Mutating a minibinder against a MoaF-like domain-containing protein

The target is a MoaF-like domain-containing protein from Actinomycetes.

Target sequence: MTYPMVGKSYKFELGPLKVRFTFDSQSQGSFVVEEGGGLAPDGHAETVTLDLKEIREGVYLNSWTEASGATVTHVEDFTKATVYSNVTVDGTLYNFVGTIKEA

Starting binder sequence: DKVLRAMKRFLKRQAEEVKNSSKSPAAKVRTMRRLFVYLIAYLGLKGEFEAAEEARRMLEEYKREAEREDKMAVARRMIAYVQGVLQ

In silico complex, binder last:
Amino acid sequence: MTYPMVGKSYKFELGPLKVRFTFDSQSQGSFVVEEGGGLAPDGHAETVTLDLKEIREGVYLNSWTEASGATVTHVEDFTKATVYSNVTVDGTLYNFVGTIKEA
Amino acid sequence: DKVLRAMKRFLKRQAEEVKNSSKSPAAKVRTMRRLFVYLIAYLGLKGEFEAAEEARRMLEEYKREAEREDKMAVARRMIAYVQGVLQ
Repeated sequence: MTYPMVGKSYKFELGPLKVRFTFDSQSQGSFVVEEGGGLAPDGHAETVTLDLKEIREGVYLNSWTEASGATVTHVEDFTKATVYSNVTVDGTLYNFVGTIKEA
Repeated sequence: DKVLRAMKRFLKRQAEEVKNSSKSPAAKVRTMRRLFVYLIAYLGLKGEFEAAEEARRMLEEYKREAEREDKMAVARRMIAYVQGVLQ
């Protein structure tokens, strides 16, 4: 059984950070940084390994590490088009509440 | 192209910020390891594959050196490397 977001792309708007994210599979995502907010360069693209789990109907816990050493944990609530994001960069934790739109 | 210019600008600004900061030697090395990842990606996107591979090799060497040597000296070499590539 495949999660419904697999094969689709989404725009995550996380305050100053704006990312286009594609769910390649249940365990792989590919993203492009549209606006890096000083945390990453605009235009940076990366493919990451996901730990993706449905925690309630339409709500997913999604986490990965990036080559830079950054870590990301999301709660992605597709029922409310809302993402809760914790990003750690260079030892600093950033917390965002943002939006999800299919791209 | 616009993406390459944005990446180069980000790297140049961040490397200069690290150089001028009062961060600890360990923090400087940690940040420079992150900037090397973006430098390697930038070089690959430009099609400079030999330079990207060399930058990857240098990153691994600097990581090992930072465990055995004066971290501030290693951080300075890493900064100079990034700045030199971006000239």

Every structure and effect described here is a computed prediction, with no binding measurements behind it.

Step 1 is L45R, in helix 2 of the binder, where the leucine makes no steady contact with the target. The mutation is predicted to improve binding, and this design becomes the current lead. R45 has no steady partner in this model either, so the contacts do not explain the gain.

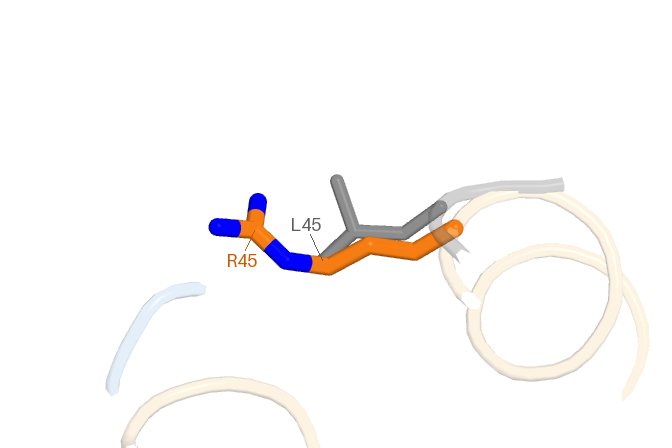
L45R, with the old side chain in gray and the new one in orange; target residues, blue in close-ups, are too distant to appear here. These views use one predicted model apiece and draw its polar contacts as dashes; the discussion ignores those that don't recur across predictions.

Step 2 tries S22N, at a binder loop serine that does not engage the target. Predicted binding is essentially unchanged, and S22 stays. The asparagine also finds no partner, as might be expected when one small polar residue replaces another away from the interface.

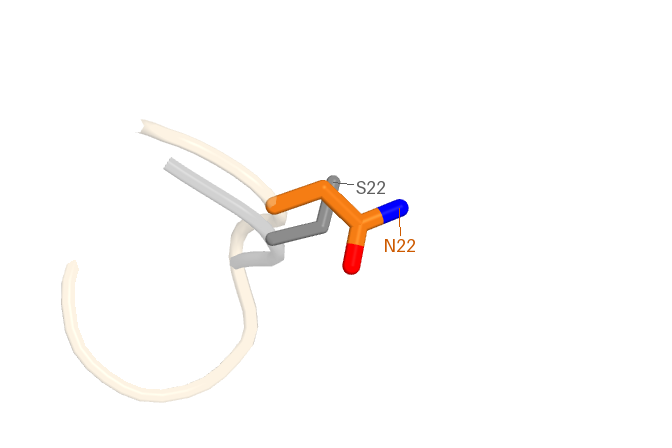
S22N, with no target residue near enough to draw.

Step 3 makes A41E in helix 2, replacing an alanine that has no steady target contact. Predicted affinity increases greatly, and E41 joins R45 in the current lead. The glutamate lies against target H44, forms a hydrogen bond with it, and forms another with the backbone of target A45. The likely reason for the gain is that the longer side chain reaches a target strand that alanine could not, bringing a carboxylate able to accept both hydrogen bonds.

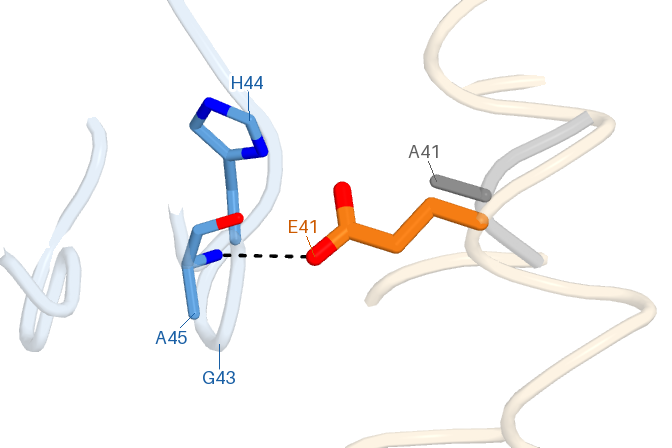
A41E beside target G43, H44 and A45.

Step 4 is M58K, at a helix 3 methionine outside the interface. The mutation is predicted to be harmless but no help, and it is not kept. K58 also stays clear of the target, which probably leaves its charge with little to act on.

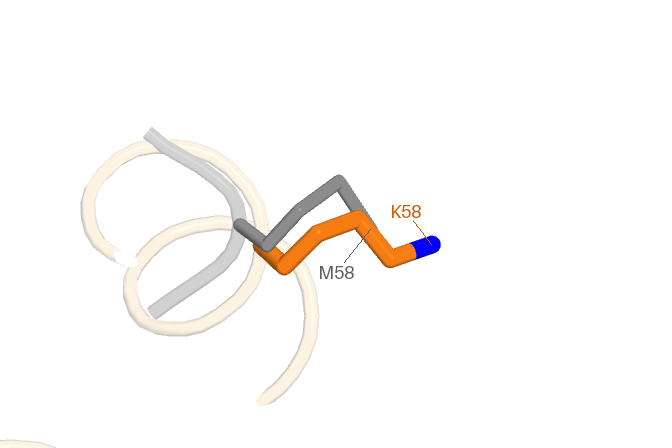
M58K, with no target residue in range.

Step 5 brings V37L to helix 2, where the valine rests against target A67 and S68. Predicted binding is reduced, so V37 remains. The leucine keeps the contact with A67 but loses S68, while elsewhere binder A6 comes to lie against target D42. This suggests that the compact valine fits this target loop better, and that the longer leucine shifts the way the binder sits.

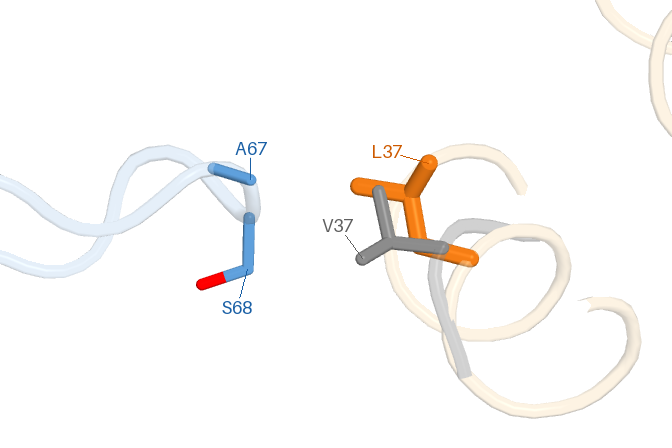
V37L with target A67 and S68.

Step 6 tests V3S in helix 1, at a valine that sits against target G43. Predicted affinity holds about level, and the current lead keeps V3. The serine only grazes target D42 and G43, so close packing at this position seems to contribute little.

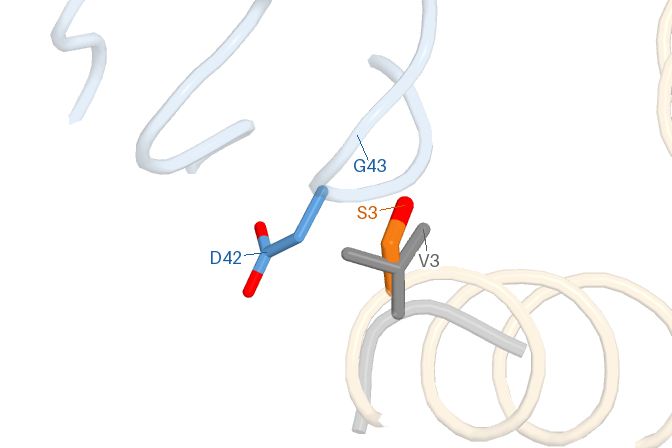
V3S next to target D42 and G43.

Step 7 is R34Y in helix 2. The arginine forms a salt bridge with target D90, donates a hydrogen bond to the backbone of target L39, and lies against target S68, V89 and D90. The mutation is predicted to impair binding severely and is dropped. The variant cannot be placed reliably on the target, so the tyrosine's contacts are unknown. A rigid, neutral ring cannot form the salt bridge and may also fit poorly where a flexible arginine reached between target loops.

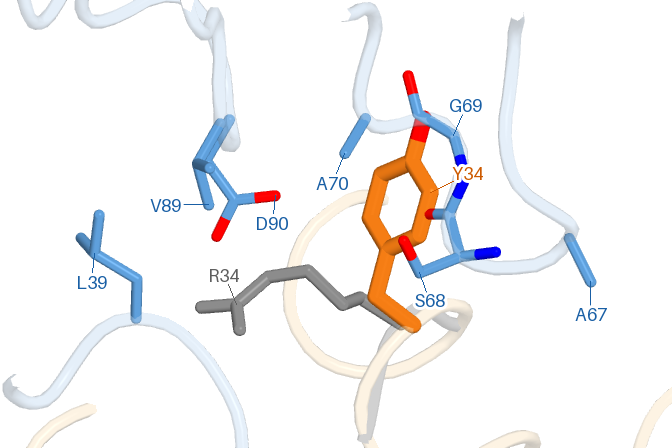
R34Y laid onto the earlier design's pose, among target residues including L39, S68, V89 and D90.

Step 8 makes F10I in helix 1, where the phenylalanine covers the target loop of G38, L39, A40 and P41. Predicted affinity decreases sharply, and F10 is retained. No dependable model of the complex emerges. A plausible reading is that a broad, flat ring suits the backbone and proline surface of this loop, which the shorter, branched isoleucine cannot span.

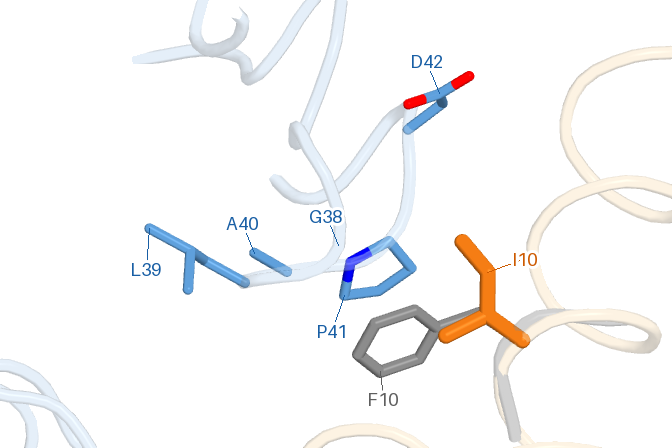
F10I superimposed on the earlier design's pose, with target G38 through D42.

Step 9 combines V3T+V29I+R30Q. In helix 1, V3 contacts target G43; in helix 2, V29 has no steady partner and R30 only brushes target D90. Predicted binding is improved, and all three mutations enter the current lead. T3 keeps the G43 contact, I29 remains off the target, and Q30 now settles against D90. That closer contact is one possible reason, but the three changes arrive together and none can be credited alone.

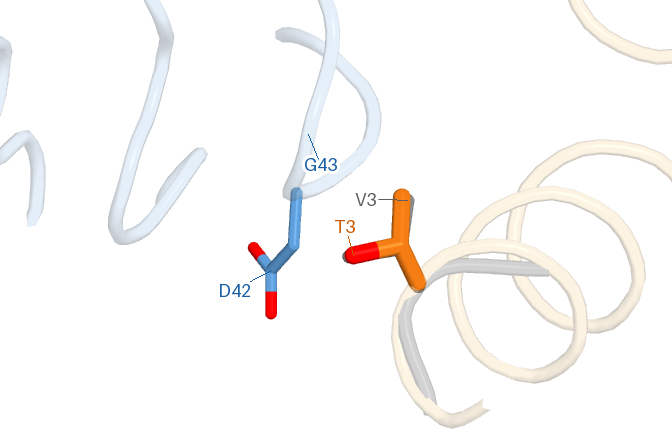
V3T, one of the three mutations, with target D42 and G43.

Step 10 tries N20K, at a helix 1 asparagine with no steady hold on the target. There is no appreciable change in predicted affinity, and N20 stays. The lysine gains no contact and is probably too far from the target to matter.

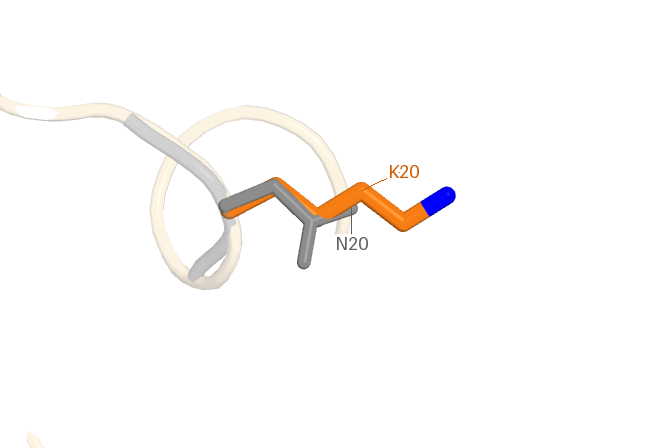
N20K, with no target residue close enough to show.

Step 11 is T31R in helix 2, where the threonine forms a hydrogen bond with target D90. This is predicted to be harmful, and the current lead keeps T31. R31 lies against D90 and forms a salt bridge with it. Binder R34 regains its hydrogen bond to the target L39 backbone, absent in the current lead, but binder Q30 loses its D90 contact. Since R34 already pairs with D90, a second arginine may add more crowding than attraction. A new salt bridge need not mean better predicted binding.

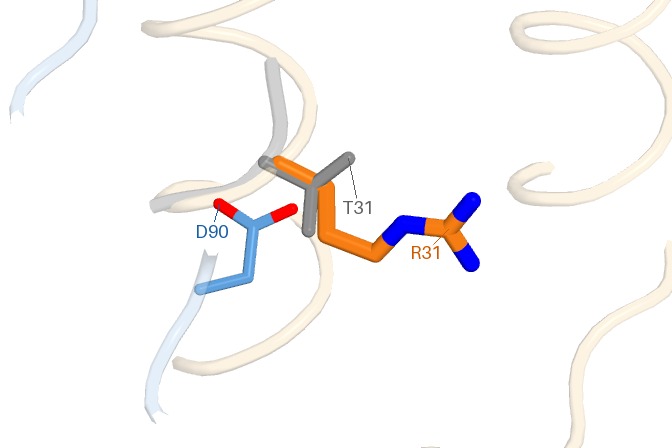
T31R with target D90.

Step 12 combines F10Y+V37A+E41H. Binder F10 covers target G38 through P41, V37 meets target A67 and S68, and E41 bonds to target H44 and the A45 backbone. Predicted binding is greatly reduced, and the set is discarded. The variant has no trustworthy placement from which to read contacts. The added ring hydroxyl, the smaller side chain at 37 and the lost carboxylate could each contribute.

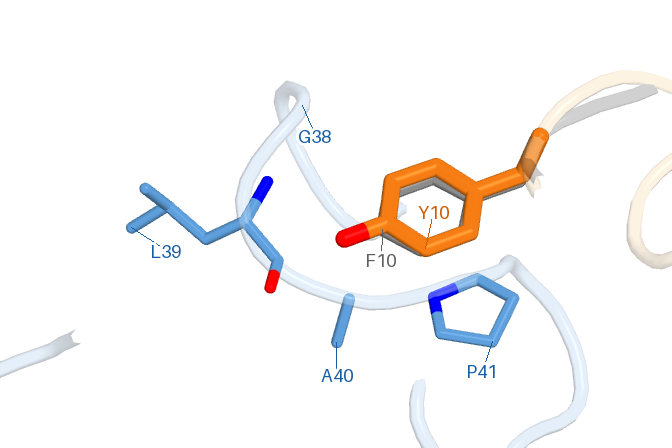
F10Y, from the triple variant laid onto the earlier design's pose, with target G38, L39, A40 and P41.

Step 13 is T3V, restoring the starting residue where threonine now touches target G43. The reversal is predicted to be neutral, so T3 stays. Valine, similar in shape, makes the same contact. This suggests that the gain in step 9 comes from V29I, R30Q or both.

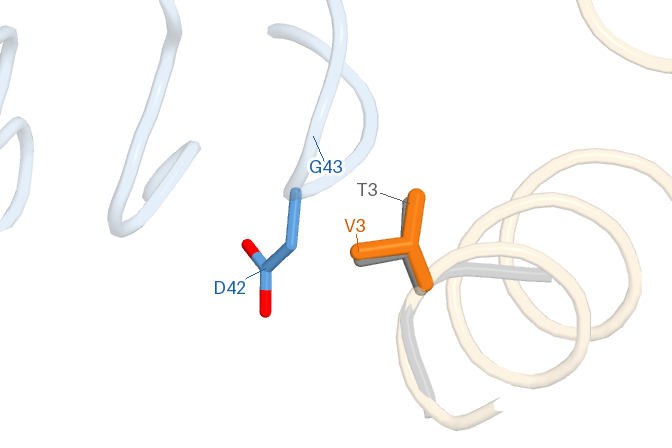
T3V beside target D42 and G43.

Step 14 makes E41G, at the helix 2 glutamate that bonds to target H44 and the A45 backbone. Predicted affinity decreases, and E41 is kept. Glycine makes no steady target contact. Binder Y38 picks up a contact with target S68, while binder R45 loses a hydrogen bond to the target G43 backbone that it makes in the current lead. The loss of bonds along this target strand is the likely cause, in agreement with step 3, and glycine may also loosen the helix.

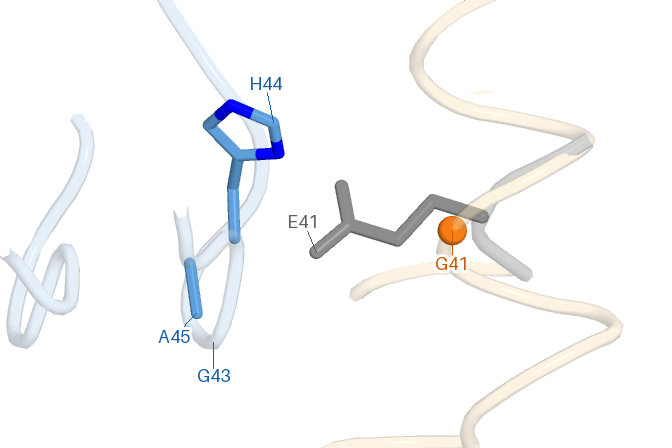
E41G with target G43, H44 and A45.

Step 15 tests E54R, at a helix 3 glutamate that has no steady partner on the target. Predicted binding stays about the same, and the mutation is not carried forward. R54 makes no contact either, so even a charge reversal appears tolerated this far from the interface.

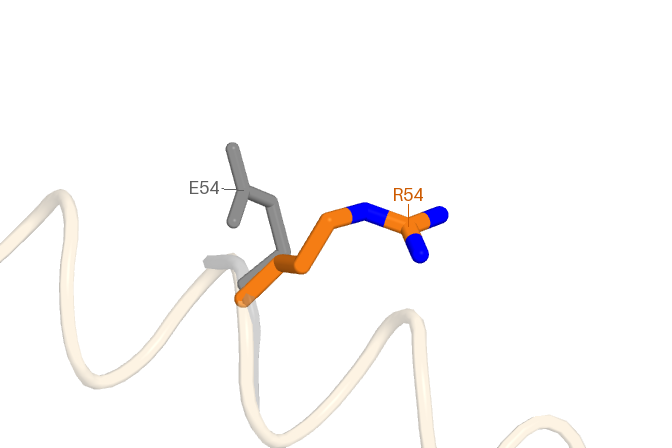
E54R, with no target residue nearby to draw.

Step 16 combines F10M+R34K+E41F. Binder F10 lies over target G38 through P41, R34 pairs with target D90 and touches S68 and V89, and E41 bonds to target H44 and A45. Together the mutations are predicted to be very harmful, and none is kept. The binder's position becomes too uncertain to assign contacts. Methionine lacks the flat ring, lysine has fewer ways to form hydrogen bonds than arginine, and phenylalanine cannot replace a carboxylate, but their shares of the loss cannot be separated.

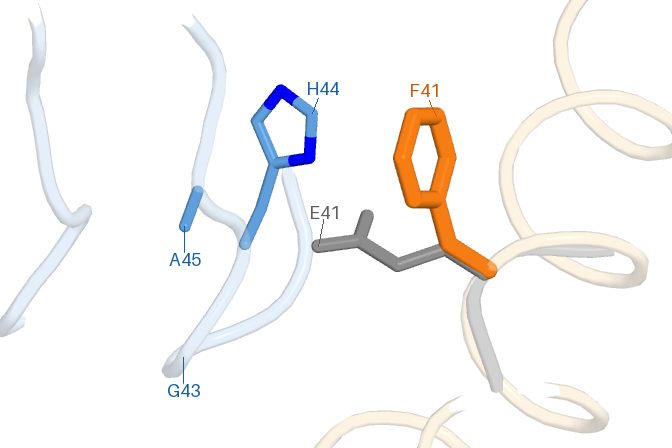
E41F, from the triple variant placed on the earlier design's pose, with target G43, H44 and A45.

Step 17 is M7L+F10V+Y38S. All three original binder residues touch target P41; F10 also covers target G38 through A40, and Y38, from helix 2, meets target A40 and H44. A large decrease in predicted affinity follows, and the current lead stands. The modelling settles on no reliable complex. Losing two aromatic rings probably dismantles the packing around P41, although the separate effects are unresolved.

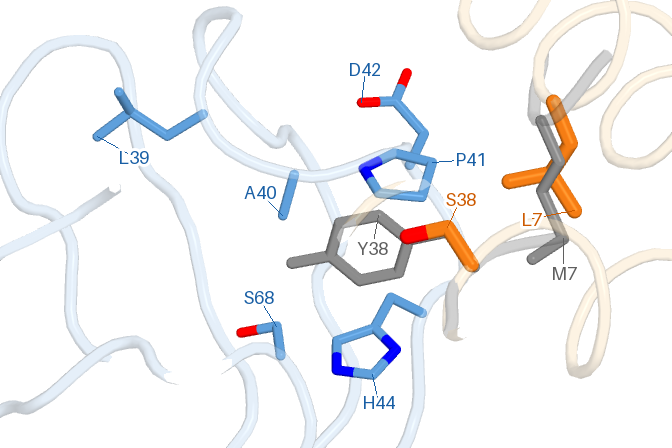
Y38S and M7L overlaid on the earlier design's pose, with target residues including A40, P41 and H44.

Step 18 tries L4V, at a helix 1 leucine without a steady target contact. Predicted binding is effectively unchanged, and L4 remains. The valine is also out of contact, which probably explains why its smaller size matters little.

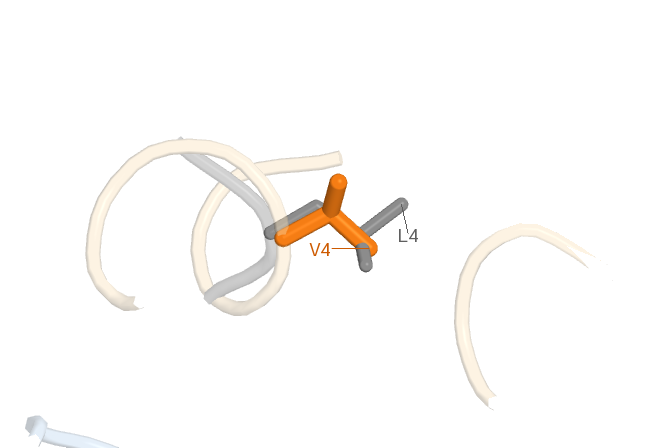
L4V, with no target residue within drawing distance.

Step 19 combines A6M+R34K+E41A. Binder A6, in helix 1, only skims target D42; R34 contacts target S68 and V89 and pairs with D90; E41 bonds to target H44 and A45. The combination is predicted to impair binding greatly and is set aside. M6 now rests against D42, and K34 keeps the S68 contact and the D90 salt bridge but loses V89. A41 hardly reaches H44, and binder R45 loses its bond to the target G43 backbone. Given steps 3 and 14, removing the glutamate probably explains part of the loss, while the effects of M6 and K34 remain unknown.

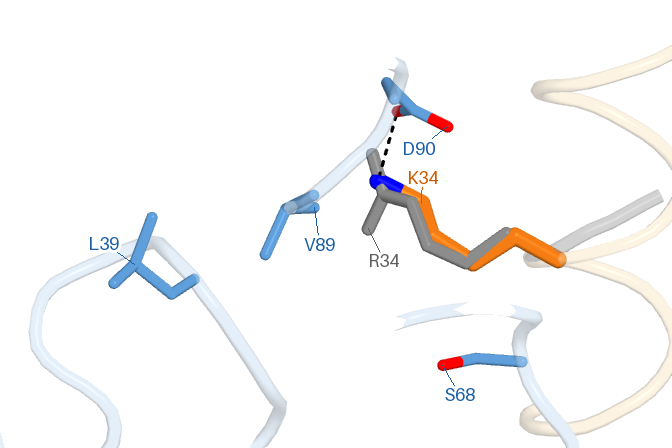
R34K, one of the three mutations, with target L39, S68, V89 and D90.

The best design overall is the lead from step 9, carrying V3T+V29I+R30Q+A41E+L45R. Its predicted binding is greatly improved over the start, and its interface is modelled with confidence.

Final binder sequence: DKTLRAMKRFLKRQAEEVKNSSKSPAAKIQTMRRLFVYLIEYLGRKGEFEAAEEARRMLEEYKREAEREDKMAVARRMIAYVQGVLQ

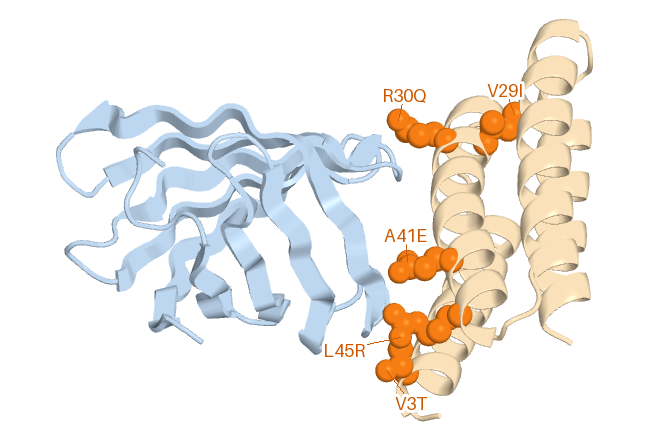
The whole final complex, with the target in pale blue, the binder in pale orange and the side chains that differ from the start as orange spheres.

For this target, the predictions favor a binder that combines aromatic packing with two polar anchors, presented by helices 1 and 2. The target loop from G38 to P41 is well served by a flat phenylalanine ring at binder position 10. Binder M7 and Y38 complete the packing around P41, though neither is tested alone. One anchor is glutamate at position 41, which bonds to target H44 and the A45 backbone and gives the largest predicted gain. Arginine is favored over leucine at nearby position 45, and in the final model it bonds to the target G43 backbone. The other anchor is arginine at position 34, paired with target D90 and accompanied by the neutral, polar T31 and Q30. Between the anchors, a compact valine at position 37 suits target A67 and S68.

The predictions argue against trading the ring at 10 for a branched aliphatic chain, putting tyrosine at 34, removing the carboxylate at 41, lengthening 37 to leucine, or bringing a second arginine to target D90 from position 31. Position 3 accepts valine, threonine or serine, and the substitutions tried away from the interface at binder positions 4, 20, 22, 54 and 58 leave predicted binding about the same.